A tyrosine on one helix of the target, with a glutamate and a phenylalanine nearby, marks a site that mixes charge with aromatic surface. The target is a JAB1/MPN/MOV34 metalloenzyme domain-containing protein from a Candidatus Lokiarchaeota archaeon. All structures and outcomes here are model predictions, not experimental findings.

Target sequence: MNVYSRIKIRRSHLNILNEWALECAPMEAPALLVGKVETKNNGELIAIVSDVYPMPNIEQSTVRFQIDPEEYYKIFQAAEEENKLIVGIFHSHPMEAKPSGVDLPFMKLHGNIWVILSTTQQENRLKAYQYINDRLNKIKIEIVE

Starting minibinder, 83 residues: MSIAERFLEFLESIVREFDPDDRDRVEEIFDRMNEFRRRFAERLRGMSERRQEEFWRWLFSQFLFLLLRVIQSNSDRRDRRRR

Co-folded model of the target and the binder:
Amino acid sequence: MNVYSRIKIRRSHLNILNEWALECAPMEAPALLVGKVETKNNGELIAIVSDVYPMPNIEQSTVRFQIDPEEYYKIFQAAEEENKLIVGIFHSHPMEAKPSGVDLPFMKLHGNIWVILSTTQQENRLKAYQYINDRLNKIKIEIVE
Amino acid sequence: MSIAERFLEFLESIVREFDPDDRDRVEEIFDRMNEFRRRFAERLRGMSERRQEEFWRWLFSQFLFLLLRVIQSNSDRRDRRRR
Repeated sequence: MNVYSRIKIRRSHLNILNEWALECAPMEAPALLVGKVETKNNGELIAIVSDVYPMPNIEQSTVRFQIDPEEYYKIFQAAEEENKLIVGIFHSHPMEAKPSGVDLPFMKLHGNIWVILSTTQQENRLKAYQYINDRLNKIKIEIVE
Repeated sequence: MSIAERFLEFLESIVREFDPDDRDRVEEIFDRMNEFRRRFAERLRGMSERRQEEFWRWLFSQFLFLLLRVIQSNSDRRDRRRR
């Protein structure tokens, strides 16, 4: 399972995700982040997002989200065909930009990066995490202008 | 044993801890999970074992959420009765 130090996201993709979060608020707005993994000279792994896919929240909840497995499979298969991965999962919170206690078991199972946007905070609105090796690690977000 | 089989065994062990009154709802969740397993198993065959396991891990995380909702719903009903 990859242990990431940072995730690179284009500003244009963040704009799409922000608009999606506003459209869905106060419901959680999930999205899939597709891209590749770059290995730096020091062995550091970086997730590089190339495509973003807003996904309907079939749970329609302010505290949880669910993605239709058929829709997830479509993106999963398309990524495979392009030699890409689902490197992260985005979702919005009507609260702080951090995983809830109910999120942690899900993060442990798949090991993907979670990118969380608060729809209510003025500062520190966008954070990224990875639950791996029984620890919740903060992941640096690098915005590519 | 595959990752999918290990995860299924874990979820079954959790089921034994559920309130008997919730057994039907839990069984429906497992039936739905097994339906998705059958549906996606063939579609995934062209992918490596590692990629198949990545999809299974994600899918089973979704069903863990549904099981946790059964636990929360039961707790809410018991709290209301005590009031």

The tyrosine is target Y73, and its neighbours are E70 and F76. The binder meets them mainly with its second and third helices and the connecting loop. Each round makes substitutions in the parent sequence, meaning the best binder so far, and is judged against it.

Q: Round 1 makes L8Q, R37V, R51A and S61G. Binder L8 and R37 have no steady contacts, R51 lies against target F76 and L85 and pairs with E80, and S61 meets target F106 and L109. How does the variant fare?

A: It probably outperforms the start, and it becomes the parent sequence. A51 fits against target F76 and E80, while binder R50 takes over the salt bridge. G61 only grazes its old partners, and Q8 and V37 make no steady contact. A small residue at 51 may let the helix settle closer, though no substitution is isolated.

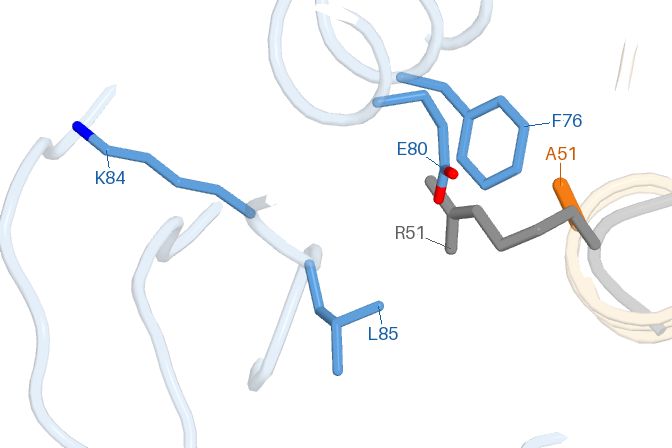
R51A beside target F76, E80 and L85, with the old side chain gray, the new one orange and target residues blue. Throughout, dashed lines are the polar contacts of just the one model drawn; only those that persist from model to model count as bonds in the text.

Q: Round 2 makes R50A, W58F, Q62N and L66A. Binder R50 pairs with target E80, and W58 rests on target I67, P69, Y72 and H110. Binder Q62 brushes target Q66, I67 and F106, and L66 meets target Q66. Is the binder likely to be stickier?

A: No, likely less sticky. A50 and A66 lose their partners, F58 keeps the tryptophan's and adds target F106, and N62 remains marginal. The lost salt bridge and smaller ring may both cost something.

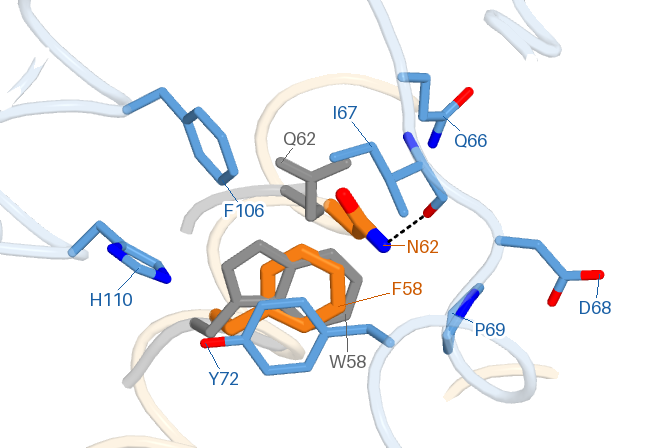
W58F and Q62N near target Q66, I67, P69, Y72, F106 and H110.

Q: Round 3 makes F40Y, R43M, E54A and R69N. Binder F40 covers target P69, E70 and Y73, and R43 pairs with E70 and holds Y73. Binder E54 touches target F76 near the like-charged E80, and R69 lies against target R64. How does binding compare?

A: It is predicted to be worse. Y40 and M43 keep only target Y73, A54 skims F76, and N69 hydrogen-bonds to R64. Removing like-charge pairings apparently fails to offset the lost hold on target P69 and E70.

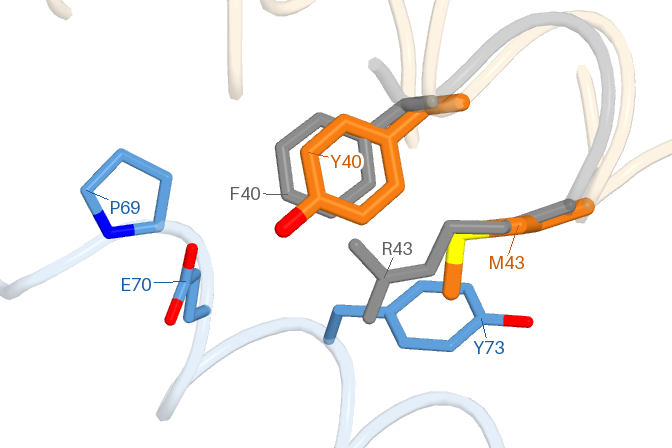
F40Y and R43M beside target P69, E70 and Y73.

Q: Round 4 makes R43W, F60S and Q62K. Binder R43 engages target E70 and Y73, F60 grazes target L109, and Q62 skims target Q66, I67 and F106. Is association disrupted?

A: Yes, it is predicted to suffer severely, and no reliable complex emerges. Tryptophan cannot form the salt bridge to target E70, which is one possible cause.

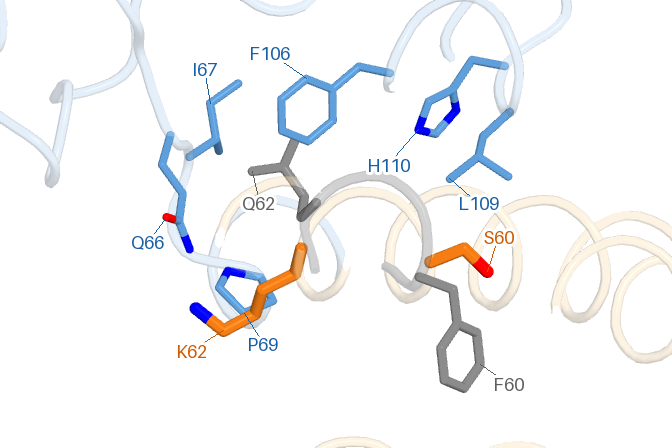
Q62K and F60S near target Q66, I67, F106 and L109.

Q: Round 5 makes R50K, F55Y and Q72I. Binder R50 pairs with target E80, F55 nestles among target Y72, Y73 and F76, and Q72 brushes target V102. How does this measure up?

A: It probably underperforms the parent sequence. K50 keeps the charge but not the salt bridge, and I72 remains peripheral. Y55 retains the aromatic contacts and hydrogen-bonds to the backbone of target P69, a bond that may not repay the cost of burying a hydroxyl.

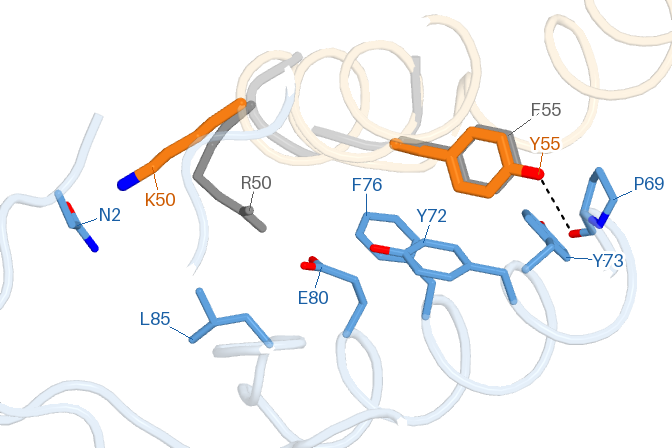
F55Y and R50K with target P69, Y72, Y73, F76 and E80.

Q: Round 6 makes F36L, F40N and A51S. Binder F36 rests on target P69, F40 on target P69, E70 and Y73, and A51 on target F76 and E80. Will the binder be stickier?

A: No, likely far less sticky, and its placement is uncertain. Taking both aromatic rings away from target P69 plausibly strips off important hydrophobic contact.

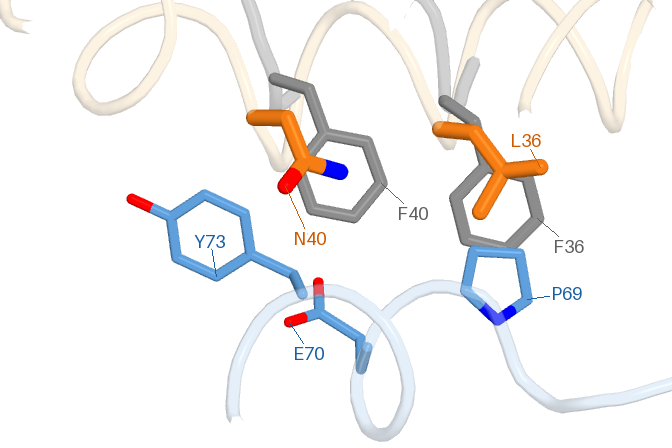
F40N and F36L, laid onto the parent's pose, beside target P69, E70 and Y73.

Q: Round 7 makes R39Y, R50W, A51F and F55V. Binder R39 and R50 pair with target E70 and E80, respectively. Binder A51 touches target F76 and E80, and F55 meets target Y72, Y73 and F76. What happens to binding?

A: It is expected to be much worse, with no trustworthy arrangement to inspect. Both salt bridges become impossible, phenylalanine may crowd position 51, and valine may leave a gap at 55.

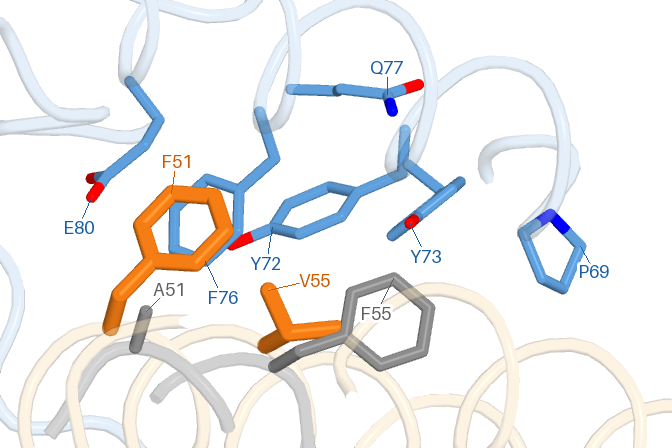
F55V and A51F near target Y72, Y73, F76 and E80.

Q: Round 8 makes F40Y, R50Y and Q62Y. Binder F40 spans target P69, E70 and Y73, R50 pairs with target E80, and Q62 lightly meets target Q66, I67 and F106. Does association suffer?

A: Yes, it is predicted to weaken. Y40 hydrogen-bonds to target E70 and keeps Y73 but, as in round 3, leaves P69. Y50 merely grazes target N2, while Y62 lies against Q66 and P69. Binder L44 and M47 lose target Y73, so the new bonds may come at the expense of a close fit.

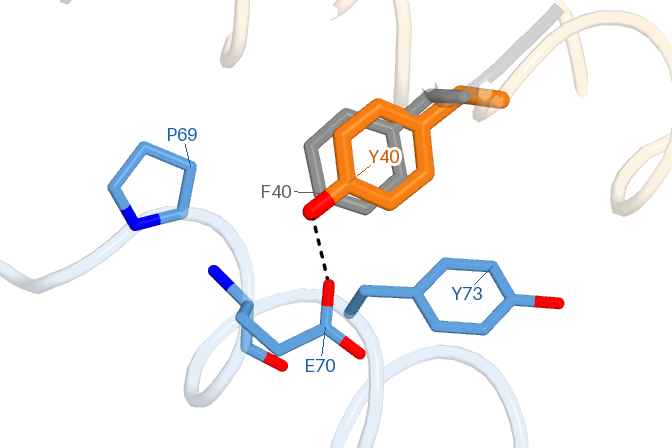
F40Y beside target P69, E70 and Y73.

Q: Round 9 makes F7Y, F55S, F65Y and Q72E. Binder F7 touches target L109, and F55 sits among target Y72, Y73 and F76. Binder F65 meets target R64 and V102, which binder Q72 also brushes. How does the variant do?

A: It probably falls far short of the parent sequence, and cannot be placed with confidence. Serine at 55 is a natural suspect, since it leaves little to fill the target's aromatic cluster.

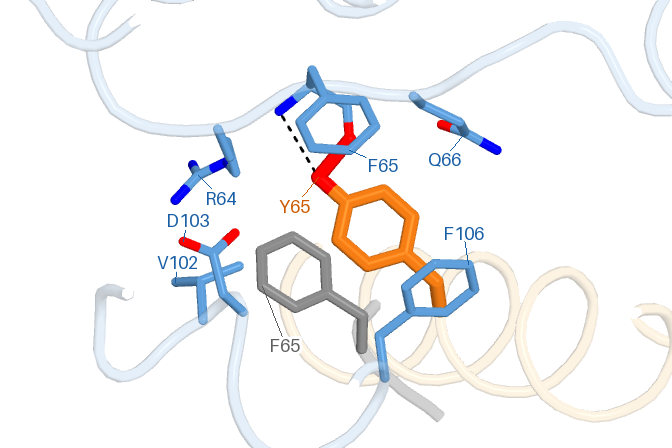
F65Y near target R64, Q66, V102 and F106.

Q: Round 10 makes R43F, A51G and Q72R. Binder R43 holds target E70 and Y73, A51 meets target F76 and E80, and Q72 skims target V102. Is a stickier binder likely?

A: No, likely much less sticky, with no dependable structure for the complex. Position 43 again loses its charge, and glycine may loosen the binder's third helix.

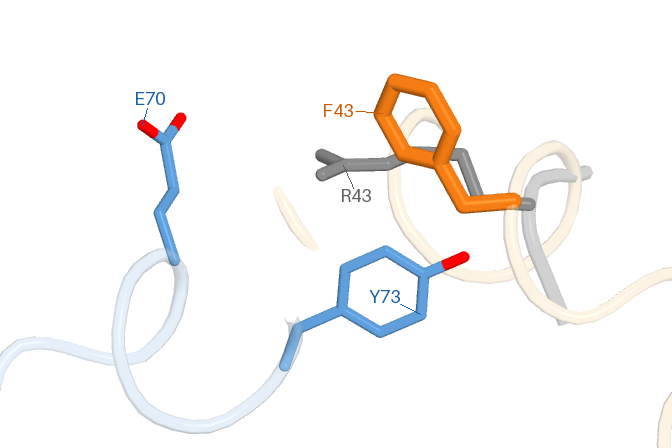
R43F beside target E70 and Y73.

Q: Round 11 makes M47L, L64K and R69L. Binder M47 reaches target Y73, F76 and Q77, L64 rests on target P105, and R69 lies against target R64. How does binding compare?

A: It is modelled as worse. L47 keeps only target F76, K64 shifts to L109, and L69 has no steady partner. Branched leucine may lack the reach to span this face of the target helix.

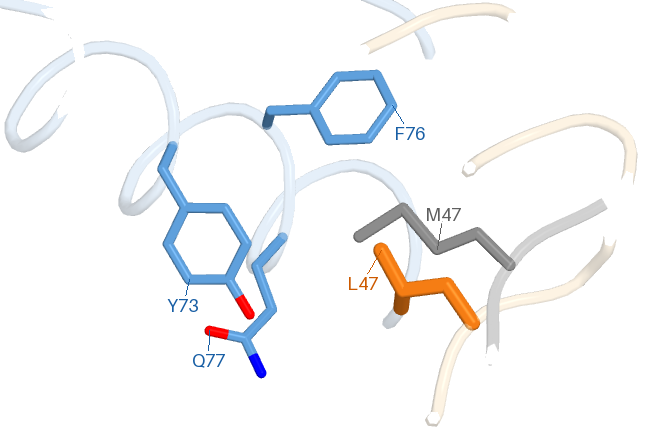
M47L beside target Y73, F76 and Q77.

Q: Round 12 makes L44Y, E54G, R57Q and L64H. Binder L44, E54, R57 and L64 touch target Y73, F76, M1 and P105, respectively. Does this disrupt association?

A: Yes, the predicted disruption is large, and the binding mode is unresolved. Crowding at 44 or a helix-weakening glycine at 54 could contribute, but there are no contacts to settle it.

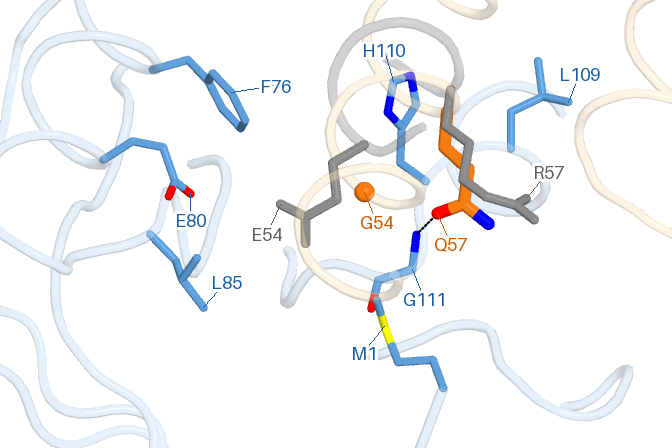
R57Q and E54G near target M1, F76, E80 and L109.

Q: Round 13 makes M47Y, R50E, A51S and L66A. Binder M47 touches target Y73, F76 and Q77, and R50 pairs with target E80. Binder A51 meets target F76 and E80, and L66 meets target Q66. How does this variant rate?

A: It probably matches the parent sequence, which stays in place. Y47 lies on target F76 and E80, and S51 keeps F76 and hydrogen-bonds to E80. E50 has no steady partner, and A66 grazes target V63 and R64. The binder R50 salt bridge therefore looks dispensable, perhaps when neighbours engage target E80 instead.

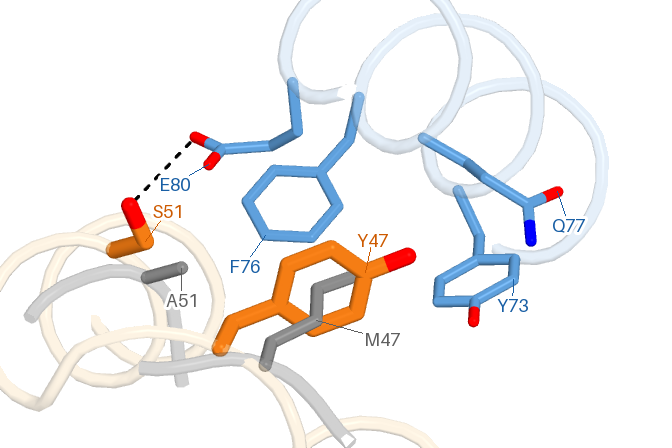
M47Y and A51S with target Y73, F76, Q77 and E80.

Q: Round 14 makes M47R, W58Y, F60L and L68F. Binder M47 spans target Y73, F76 and Q77, and W58 covers target I67, P69, Y72 and H110. Binder F60 skims target L109, and L68 rests on target P105. Does the binder get stickier?

A: No, likely far less sticky. R47 pairs with target E80, but binder R50 loses that bridge and position 47 abandons the aromatic rings. Y58 adds target I89 but leaves I67 and P69, L60 meets L109, and F68 loses P105. The forfeited hydrophobic contact probably outweighs the additions.

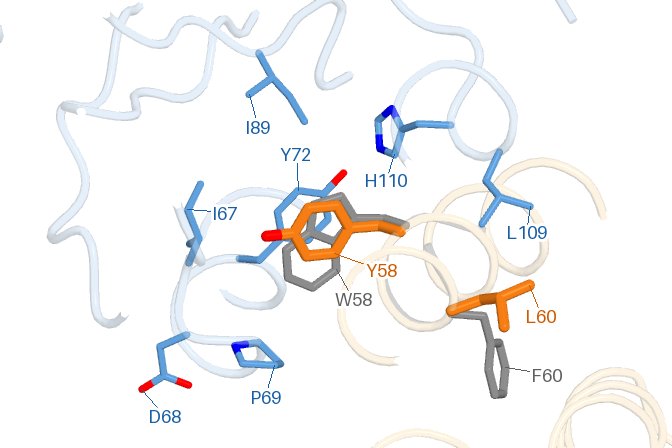
W58Y and F60L near target I67, P69, Y72, I89, L109 and H110.

Q: Round 15 makes S13R, M47F and F65S. Binder S13 has no steady contact, M47 touches target Y73, F76 and Q77, and F65 meets target R64 and V102. Where does binding stand?

A: It is predicted to be better, and this variant becomes the parent sequence. F47 keeps methionine's partners and adds target E80, S65 meets F106, and R13 makes no steady contact. Binder L44 gains target F76, and Q62 settles against target Q66. A broad nonpolar ring at 47 plausibly suits the aromatic patch, though the other substitutions may share the credit.

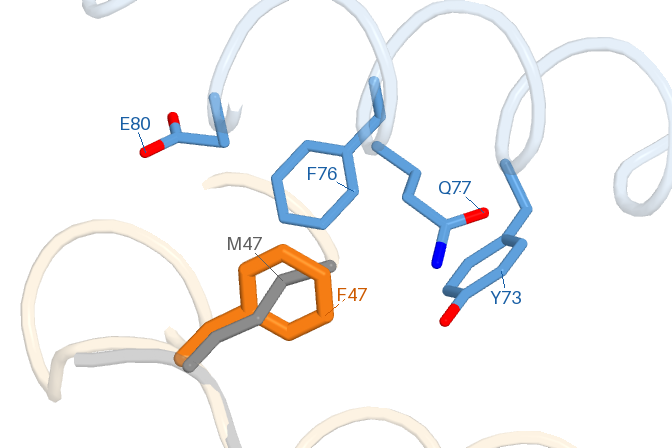
M47F beside target Y73, F76, Q77 and E80.

Q: Round 16 makes F36Y, R38E and F63E. Binder F36 rests on target P69, while R38 and F63 have no steady target contact. Is association disrupted?

A: Yes, it is expected to weaken. Y36 keeps target P69, E38 has no steady partner, and E63 grazes Q66. Binder S65, L66 and R69 lose their hold on target F106, Q66 and R64. A charge replacing F63 may unsettle the binder's own core and shift its third helix.

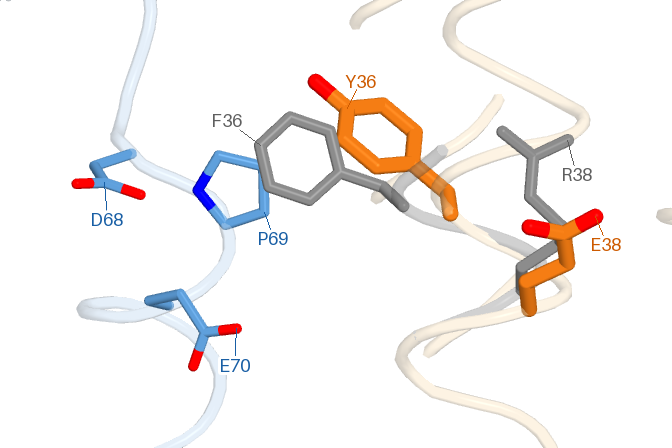
F36Y and R38E near target D68, P69 and E70.

The best design overall comes from round 15 and carries L8Q, S13R, R37V, M47F, R51A, S61G and F65S. It is predicted to bind far better than the start, with a confidently modelled interface.

Final sequence: MSIAERFQEFLERIVREFDPDDRDRVEEIFDRMNEFVRRFAERLRGFSERAQEEFWRWLFGQFLSLLLRVIQSNSDRRDRRRR

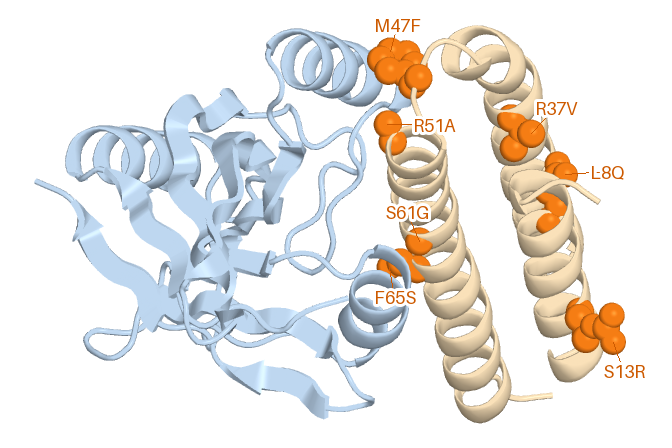
The final complex, with the target pale blue, the binder pale orange and side chains that differ from the start as orange spheres.

The predictions favor a broad hydrophobic face over target P69, Y72, Y73 and F76. The binder supplies it with phenylalanine at 36, 40, 47 and 55, leucine at 44 and 59, and tryptophan at 58, which also reaches target I67, F106 and H110. Binder F7, L64 and L68 extend the surface over target L109 and P105.

At the edges, the predictions favor arginine at binder 39 and 43 for target E70. Target E80 can be met by binder R50, or apparently by S51 alongside Y47. Small residues appear to suit binder 51, 61 and 65, and glutamine at 62 hydrogen-bonds to the backbone of target I67.

They argue against shrinking or adding hydroxyls to the rings at binder 40 and 55, replacing W58 or R43, and putting leucine or arginine at 47. Because the substitutions always come in groups, each preference is an inference, but extra polar bonds repeatedly fail to rescue designs that give up hydrophobic contact.